The antibody covers a largely helical surface of a green-plant cytochrome c oxidase subunit, where acidic and basic side chains surround a small nonpolar patch and a loop adds further polar groups.

Target sequence: MVDLETAPADMRFPFTNQTRHCYARYLEHIRCIQEKGENAPECEKFARYYRSICPSEWIERWDDQRKHGTFPGPI

Starting antibody Fv, heavy and light chains: VH: QVQLQQSGPDVVRPGVSVKISCKGSGYTFIDRKMHWVKQSHAKSLEWIGVISPRSGKAKYNQKFKGKAAITVDKSSSTAYLELARLTSEDSAIYYCASESLFFVIEYWGQGTSVTVSS VL: DIVLTQSPATLSVTPGDSVSLSCRASQTVNKHLHWYQQKSHESPRLLIKYASTLQSGIPSRFSGSGSGTDFTLSINSVETEDFGMYFCQQNNNDPYTFGAGTKLELK

Computed backbone of the complex, before any changes:
Amino acid sequence: MVDLETAPADMRFPFTNQTRHCYARYLEHIRCIQEKGENAPECEKFARYYRSICPSEWIERWDDQRKHGTFPGPI
Amino acid sequence: QVQLQQSGPDVVRPGVSVKISCKGSGYTFIDRKMHWVKQSHAKSLEWIGVISPRSGKAKYNQKFKGKAAITVDKSSSTAYLELARLTSEDSAIYYCASESLFFVIEYWGQGTSVTVSS
Amino acid sequence: DIVLTQSPATLSVTPGDSVSLSCRASQTVNKHLHWYQQKSHESPRLLIKYASTLQSGIPSRFSGSGSGTDFTLSINSVETEDFGMYFCQQNNNDPYTFGAGTKLELK
Repeated sequence: MVDLETAPADMRFPFTNQTRHCYARYLEHIRCIQEKGENAPECEKFARYYRSICPSEWIERWDDQRKHGTFPGPI
Repeated sequence: QVQLQQSGPDVVRPGVSVKISCKGSGYTFIDRKMHWVKQSHAKSLEWIGVISPRSGKAKYNQKFKGKAAITVDKSSSTAYLELARLTSEDSAIYYCASESLFFVIEYWGQGTSVTVSS
Repeated sequence: DIVLTQSPATLSVTPGDSVSLSCRASQTVNKHLHWYQQKSHESPRLLIKYASTLQSGIPSRFSGSGSGTDFTLSINSVETEDFGMYFCQQNNNDPYTFGAGTKLELK
């Protein structure tokens, strides 16, 4: 059964893959806005993607971590 | 083009409440936190607080707890500031301002003048 | 609360002069110090973010420097459109705080 918060595109590892998918899509958006600017229209598709598969609470937590320099990733 | 359109000026009596609106357009409303800032007399800026439109949760400067209430309506892309029990010290220009995706207050509304007169 | 002390309070200049505006924090704000311009009857406008990064659309005659507690906004060759109020603002700690501002005016 696909998690309601995760896109059905990758079902190989439902629990771990859903987390990885969400995190990867979030990072793709952040990398895009860092490279091209926060208002770049080509970055909106990445934002829309992670919004559709990431729980809002994860997005809020990761945004707060980025602000405070505690984000667990290469950004 | 990010735009923040605030409601018009209010002249009110002491003791009543006022509710100021701020409609955001030109961006995805839930992606950017909304701040409220008070400017009393021409130069003094005070941060009132911030709301996350995604969660609806607000944080306040302790100075404004009990005075200010910040809310959002996601469906209309509108944030609100309600000021309670107004006194002459509340007379000011109130700004909404959206936070960038890099957490800097970036775009400002045009300001709403609140005048408390007896 | 972190107090931001701006100096001077007023700076009178002739167009073409180069100037520096100071902002000093009561405790470290790392690089989380931002500069705003406010002209008469207008909303504040972001100039410099994170101490030294120029905001898109802002003329290159504006620059910022500093970290920790001491910060400077520099304007190389002031133009008549630059007159107004300049505020520093920190978002390192809650509550966010602003300096009292420096007024840049025609001599």

Numbering runs sequentially along each chain. Antibody residues are marked heavy or light, and all others belong to the target. Every structure and outcome here is a prediction, with no binding measurements behind it. Each mutant is compared with the baseline, the best design so far.

Q: Heavy Ser100, in CDR-H3, only grazes Glu38. What does Ser100 to Arg do?

A: It is predicted to be severely damaging, and no reliable binding pose emerges. Although arginine complements glutamate in charge, this position may be closely fitted to serine.

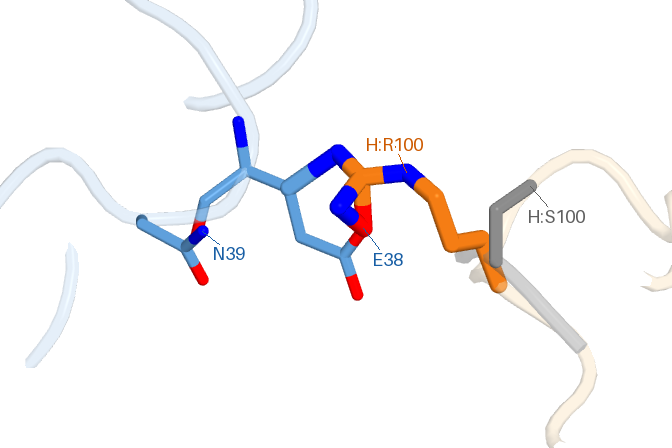
Heavy Ser100 to Arg near Glu38 and Asn39, with the old side chain gray, the new one orange and target residues blue. Here and below, any dashes link polar atoms that lie close in one sampled model; the text goes by what most predictions agree on, which may be fewer bonds.

Q: Light Asn92, in CDR-L3, has no stable target contact. How does Asn92 to Tyr fare?

A: It is predicted to be neutral, so the baseline stays. The tyrosine finds no partner either, and heavy Lys33 loses its salt bridge to Asp64.

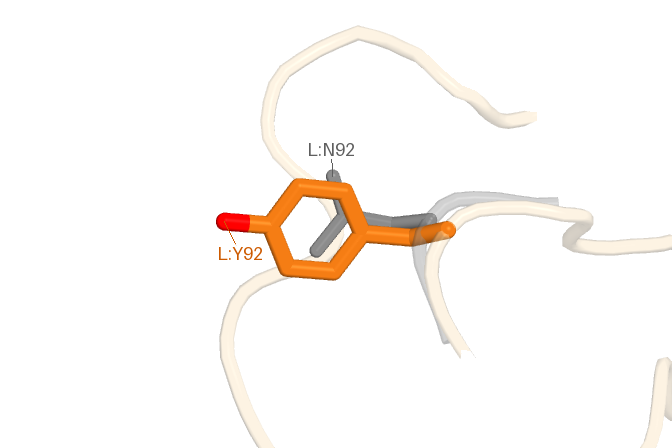
Light Asn92 to Tyr, with no target residue close enough to draw.

Q: Heavy Leu101 rests on Ile33 and Glu38, heavy Glu106 lies near Glu38, heavy Tyr107 brushes Asn39, and light Tyr96 hydrogen-bonds to Lys67. What follows from heavy Leu101 to Asn, Glu106 to Asp and Tyr107 to Thr, with light Tyr96 to Ser?

A: The mutant comes out behind in the prediction. Heavy Asn101 keeps leucine's contacts and adds a hydrogen bond to Glu38, but heavy Asp106 preserves the like-charge pairing, and both tyrosine replacements lose touch. Releasing Lys67 may contribute.

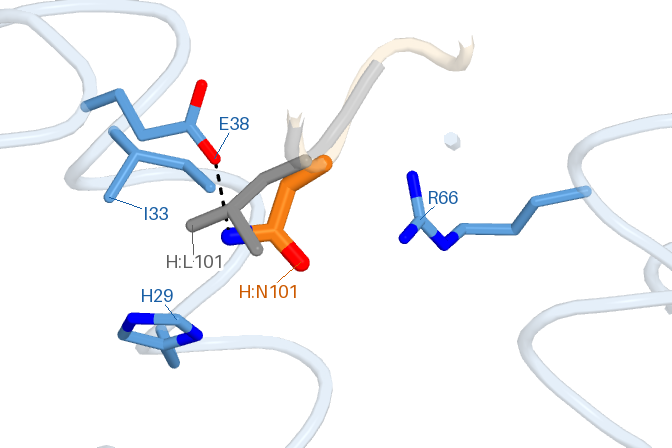
Heavy Leu101 to Asn, with His29, Ile33, Glu38 and Arg66.

Q: Heavy Phe103 lies against Asp63, Arg66 and Lys67, which light Asn91 grazes and light Tyr96 holds. What about heavy Ser100 to Ala, beside Glu38, and Phe103 to Gln, with light Asn91 to Val and Tyr96 to Leu?

A: The set is predicted to be strongly deleterious. No dependable pose remains, perhaps because both aromatic rings around Lys67 are gone.

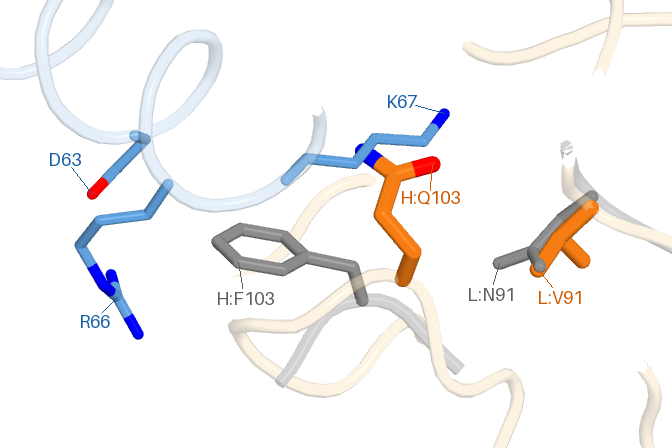
Heavy Phe103 to Gln and light Asn91 to Val, laid onto the baseline pose near Asp63, Arg66 and Lys67.

Q: Heavy Ser55 hydrogen-bonds to Glu60. What if Ser55 to Lys joins heavy Ser100 to Arg and Glu106 to Ile, both near Glu38, and heavy Phe103 to Met, against Asp63, Arg66 and Lys67?

A: This mutant falls far behind in the prediction and has no trustworthy pose. Heavy Arg100 did as much alone, so the other substitutions cannot be judged.

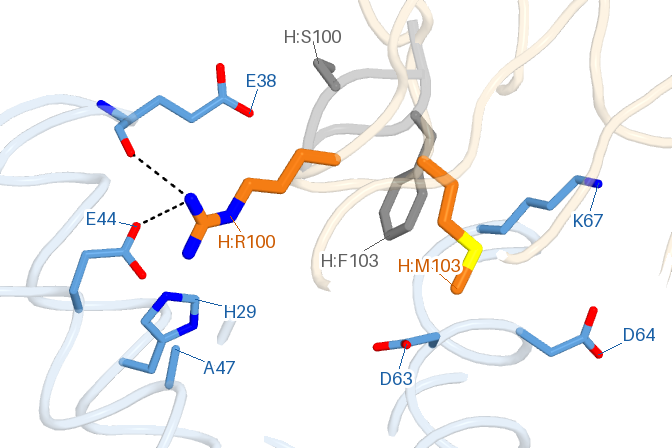
Heavy Phe103 to Met and Ser100 to Arg, with target residues including Glu38, Asp63 and Lys67.

Q: On the heavy chain, Arg32, Lys33 and Arg54 form salt bridges with Glu38, Asp64 and Glu60 respectively, while Phe102 covers Ile33, Gln34 and Glu38. What comes of Arg32 to Gln, Lys33 to Ser, Arg54 to Ile and Phe102 to Leu?

A: The predicted damage is large. Those salt bridges vanish, heavy Ile54 touches only Ser56, and heavy Leu102 misses Gln34. Stripping positive charge from opposite the target's acids is a likely cause.

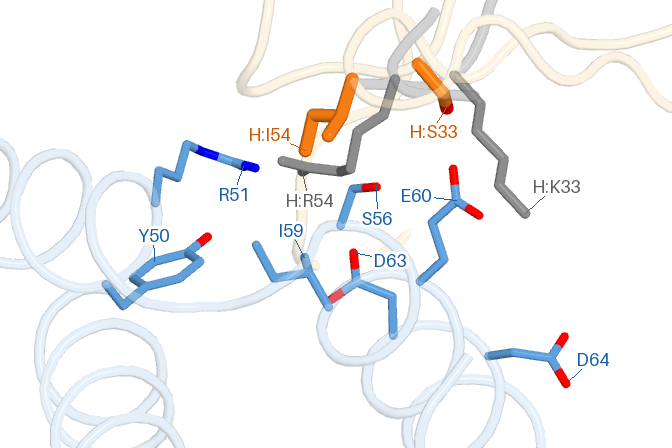
Heavy Arg54 to Ile and Lys33 to Ser, with target residues including Ser56, Glu60 and Asp64.

Q: Light Asn91, in CDR-L3, just reaches Lys67. What is the effect of Asn91 to Asp alone?

A: It is predicted to be advantageous and becomes the baseline. The contacts do not explain this: the aspartate has no persistent partner, and heavy Leu101 loses a backbone hydrogen bond to Arg66. Longer-range attraction to Lys67 is a possibility.

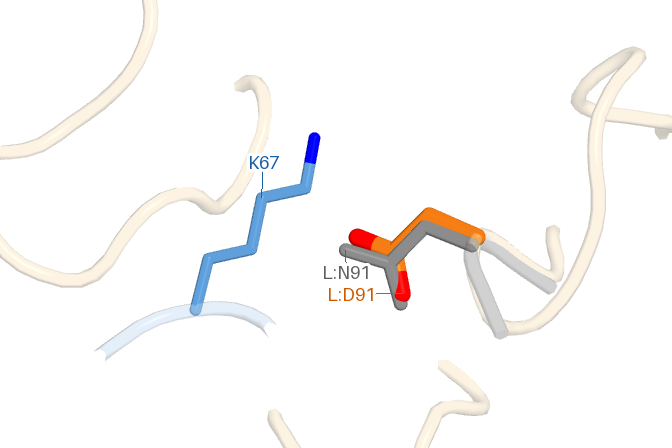
Light Asn91 to Asp near Lys67.

Q: Heavy Arg32 pairs with Glu38, heavy Ser52 hydrogen-bonds to Glu60, heavy Phe102 covers Ile33, Gln34 and Glu38, and light Tyr96 bonds to Lys67. How do heavy Arg32 to Val, Ser52 to Met and Phe102 to Asp fare with light Tyr96 to Pro?

A: They are predicted to be highly deleterious, leaving the pose uncertain. Removing a positive charge and adding a negative one beside Glu38 probably hurts.

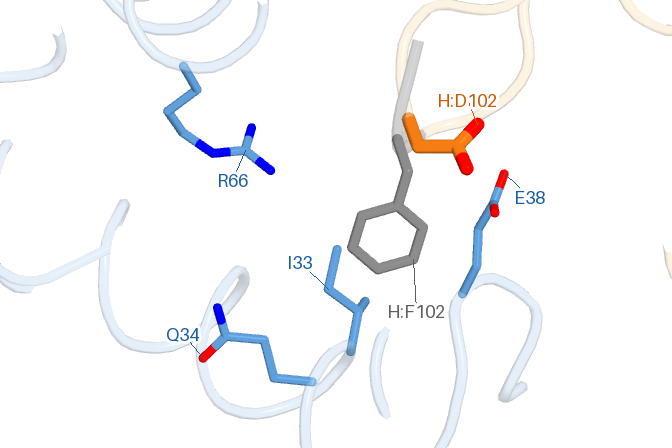
Heavy Phe102 to Asp, with Ile33, Gln34, Glu38 and Arg66.

Q: Consider heavy Ala58 to Thr (CDR-H2) and Val104 to Pro (CDR-H3), with light Lys31 to His (CDR-L1) and Asp94 to Tyr (CDR-L3). None of the old residues steadily touches the target. What happens?

A: The mutant comes out ahead in the prediction, and all four carry forward. The new residues make no lasting contacts, but heavy Ser100 now hydrogen-bonds to Glu38, and light Asp91 gains a salt bridge and a backbone hydrogen bond with Lys67. The loops may be better positioned, though no single substitution can be credited.

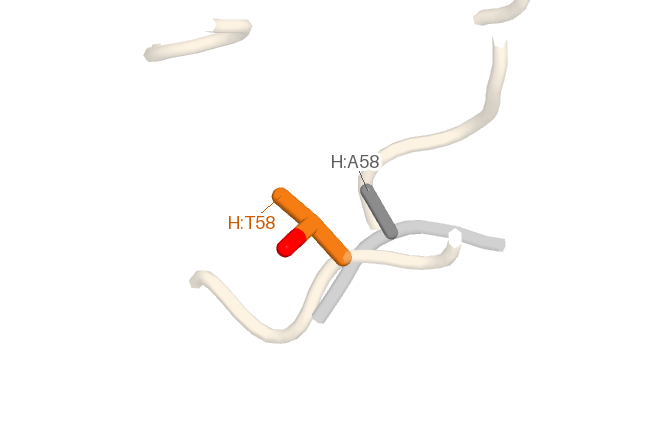
Heavy Ala58 to Thr, with no target residue within drawing range.

Q: Light Asn92 now skims His68. What does Asn92 to Tyr do in this setting?

A: It is predicted to be tolerated, without gain, and is not kept. The ring only skims His68 too.

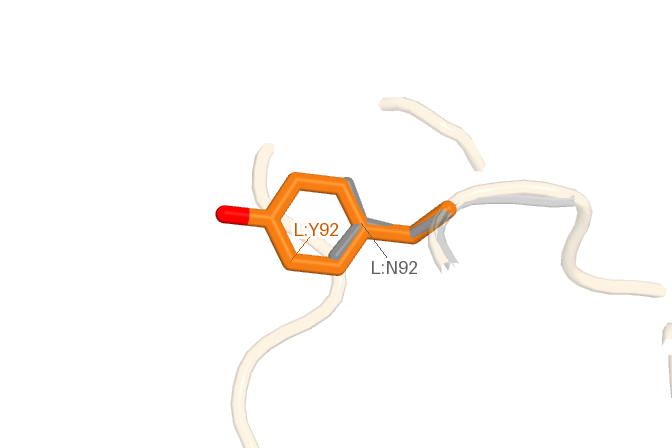
Light Asn92 to Tyr, with no target residue near enough to show.

Q: Heavy Arg32 engages Glu38 and Asn39, heavy Ser55 bonds to Glu60, heavy Leu101 meets Ile33 and Glu38, and light His32 leans on Lys67. What about heavy Arg32 to Tyr, Ser55 to Arg and Leu101 to Phe, plus light His32 to Gly?

A: The prediction puts this mutant far behind, without a credible pose. Losing the Glu38 salt bridge while adding bulk nearby could be responsible.

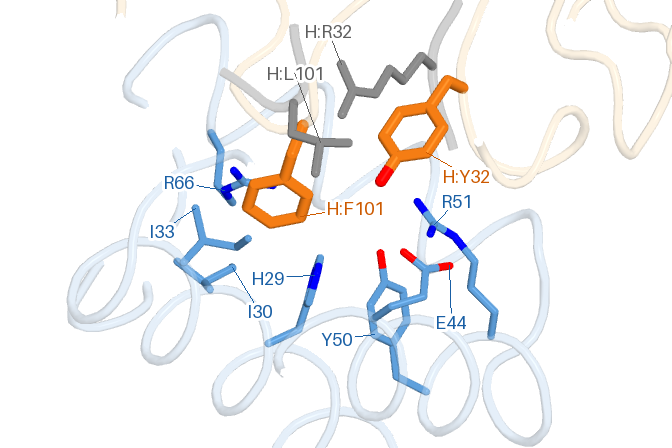
Heavy Leu101 to Phe and Arg32 to Tyr, with target residues including His29, Ile33 and Arg51.

Q: Heavy Ile30 touches Arg51, heavy Glu106 sits near Glu38, light His32 leans on Lys67, and light Asn92 skims His68. What results from heavy Ile30 to Thr and Glu106 to Ala, with light His32 to Leu and Asn92 to Tyr?

A: The combination is predicted to be beneficial and becomes the baseline. Light Leu32 spans Lys67 and His68, and light Tyr92 settles against His68. Heavy Thr30 and Ala106 make no stable contact, while Glu38 gains hydrogen bonds from heavy Arg32 and Tyr107. Relieved repulsion and better cover of His68 may both help.

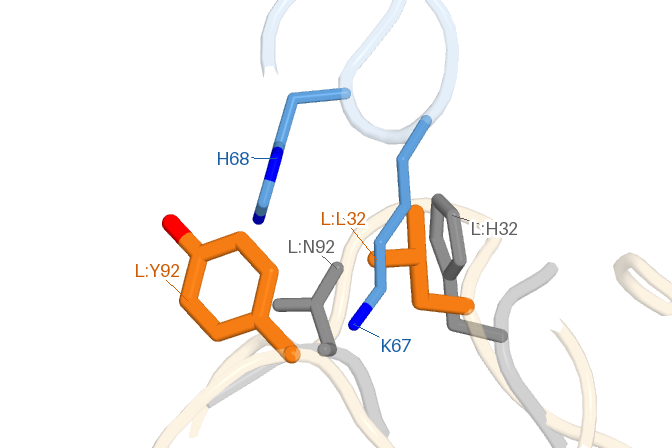
Light His32 to Leu and Asn92 to Tyr, with Lys67 and His68.

Q: Heavy Arg32 and Ser100 bond to Glu38, heavy Phe103 lies against Asp63, Arg66 and Lys67, and light His31 grazes Lys67 and His68. How do heavy Arg32 to Asn, Ser100 to Thr and Phe103 to Asn fare with light His31 to Phe?

A: They are predicted to be very damaging. No pose is well supported, plausibly because the holds on Glu38 and Lys67 are disturbed together.

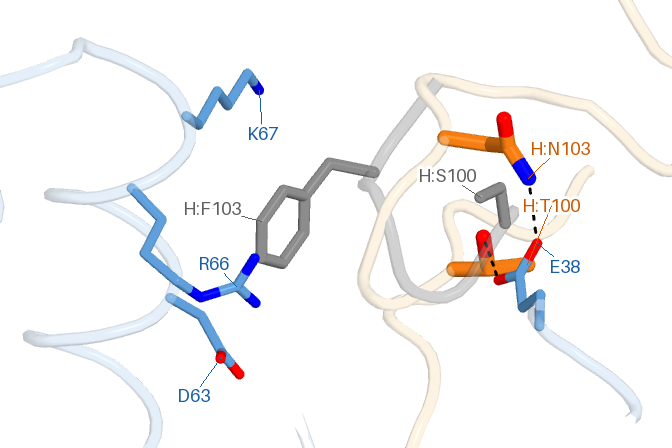
Heavy Phe103 to Asn and Ser100 to Thr, with Glu38, Asp63, Arg66 and Lys67.

Q: Heavy Phe103 to Tyr adds just a hydroxyl to the ring contacting Asp63, Arg66 and Lys67. What is its effect?

A: It comes out far behind in the prediction. The pose shifts, the tyrosine retains only Lys67, heavy Phe102 moves onto Asp63 and Arg66, and heavy Arg32 loses its salt bridge to Glu38. The site seems to suit a plain phenyl ring closely.

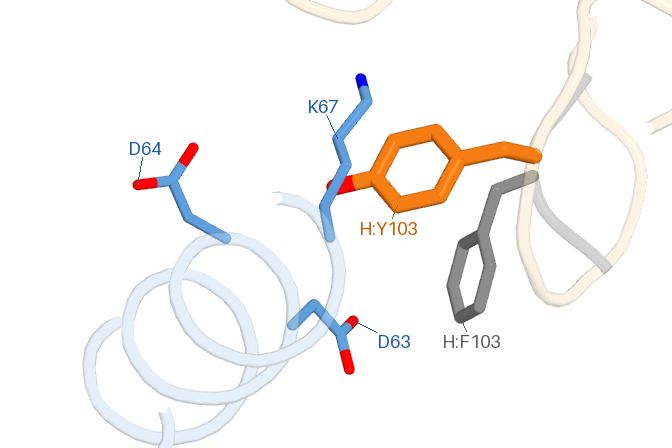
Heavy Phe103 to Tyr, with the old binder laid onto the new pose near Asp63, Asp64 and Lys67.

Q: Light Tyr92 rests on His68. What does Tyr92 to Gln do?

A: It is predicted to be deleterious. Glutamine hardly reaches His68, and light Leu32 loses that contact too. Since tyrosine was neutral before, its value probably depends on its present surroundings, perhaps light Leu32.

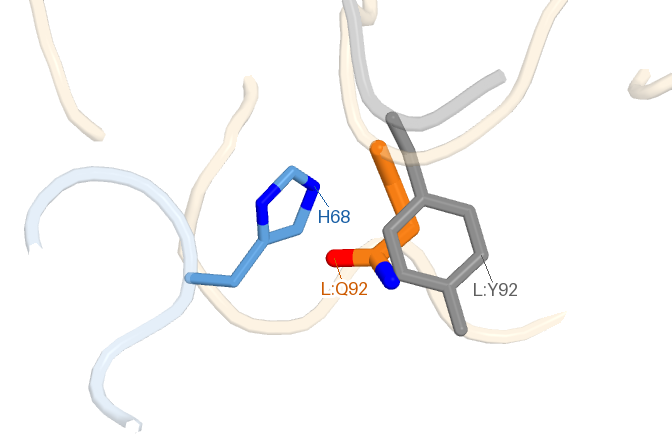
Light Tyr92 to Gln beside His68.

Q: Heavy Leu101 lies on Ile33 and Glu38, and its backbone bonds to Glu38. How does Leu101 to Asp fare?

A: A large loss is predicted. Aspartate still touches both residues and bonds to the Asn39 backbone, but Glu38 trades its salt bridge with heavy Arg32 for one with light Lys49. A carboxylate likely suits neither nonpolar Ile33 nor acidic Glu38.

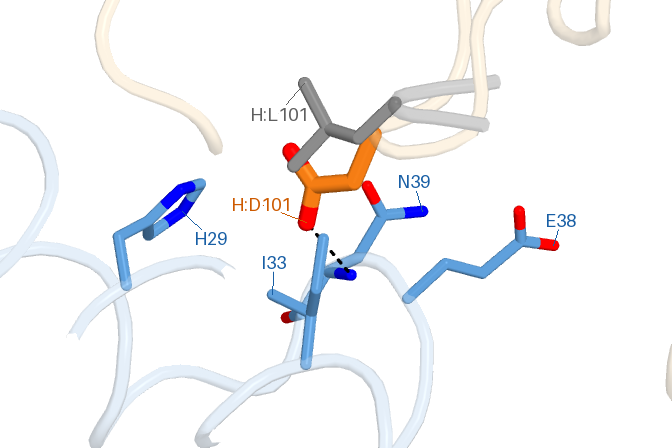
Heavy Leu101 to Asp, with His29, Ile33, Glu38 and Asn39.

Q: Heavy Arg32, Ser100, Leu101 and Tyr107 all hydrogen-bond to Glu38. What follows from Arg32 to Tyr, Ser100 to Asn, Leu101 to Arg and Tyr107 to Phe?

A: The mutant is predicted to be severely damaging, with no convincing pose. The new arginine apparently cannot compensate for dismantling that network.

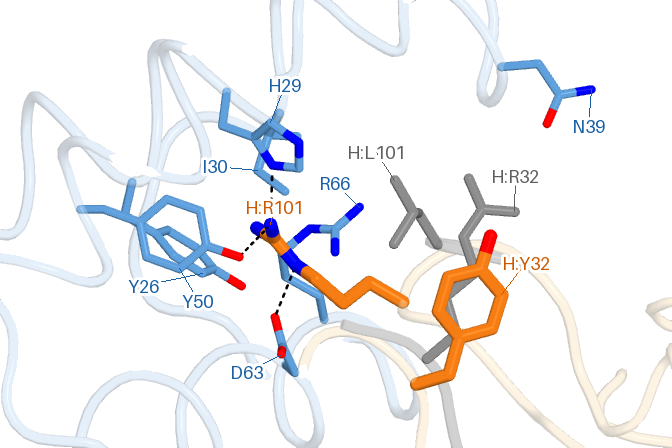
Heavy Leu101 to Arg and Arg32 to Tyr, with target residues including His29, Asn39 and Arg66.

Q: Heavy Leu101 meets Ile33 and Glu38, while light Leu32, Tyr50 and Tyr92 line Lys67 and His68, Tyr50 only faintly. What about heavy Leu101 to His with light Leu32 to Tyr, Tyr50 to Gly and Tyr92 to Leu?

A: The prediction leaves it far behind. Heavy His101 adds contact with His29, and light Tyr32 bonds to the Lys67 backbone, but light Gly50 touches nothing and light Leu92 scarcely meets His68. Thinner cover of His68 may contribute, though the contacts hardly explain so large a drop.

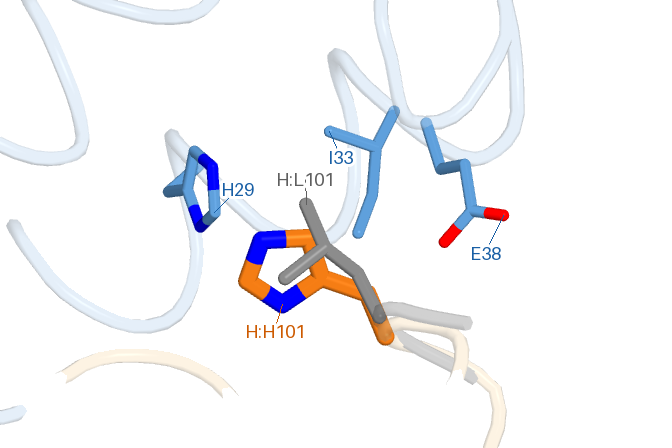
Heavy Leu101 to His, with His29, Ile33 and Glu38.

The best design carries heavy Thr30, Thr58, Pro104 and Ala106 with light His31, Leu32, Asp91, Tyr92 and Tyr94. It comes out far ahead of the start in the prediction, with a confidently modelled interface.

Final sequence: VH: QVQLQQSGPDVVRPGVSVKISCKGSGYTFTDRKMHWVKQSHAKSLEWIGVISPRSGKTKYNQKFKGKAAITVDKSSSTAYLELARLTSEDSAIYYCASESLFFPIAYWGQGTSVTVSS VL: DIVLTQSPATLSVTPGDSVSLSCRASQTVNHLLHWYQQKSHESPRLLIKYASTLQSGIPSRFSGSGSGTDFTLSINSVETEDFGMYFCQQDYNYPYTFGAGTKLELK

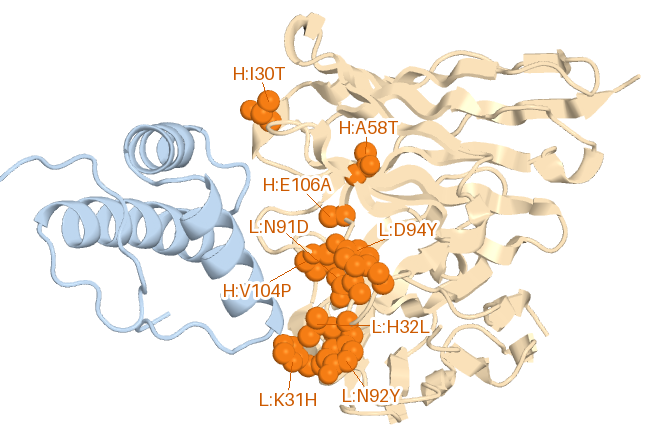
The final complex, with the target pale blue, the binder pale orange and side chains that differ from the start as orange spheres.

The predictions favor a binder that holds both Glu38 and Lys67. Around Glu38, they favor a positive charge and hydrogen-bond donors, supplied by heavy Arg32, Ser100 and Tyr107, with an uncharged residue at heavy position 106. Ile33 is best covered by nonpolar side chains, heavy Leu101 and Phe102, and the Asp63, Arg66 and Lys67 patch by heavy Phe103. Lys67 also takes an acid, light Asp91, and a hydrogen bond from light Tyr96. Light Leu32 and Tyr92 cover His68, while heavy Asp31 pairs with Arg51.

The clearest things to avoid, each predicted to be damaging alone, are arginine at heavy 100, aspartate at heavy 101, tyrosine at heavy 103 and glutamine at light 92. Every mutant replacing heavy Arg32 also falls far behind in the prediction, although always alongside other substitutions.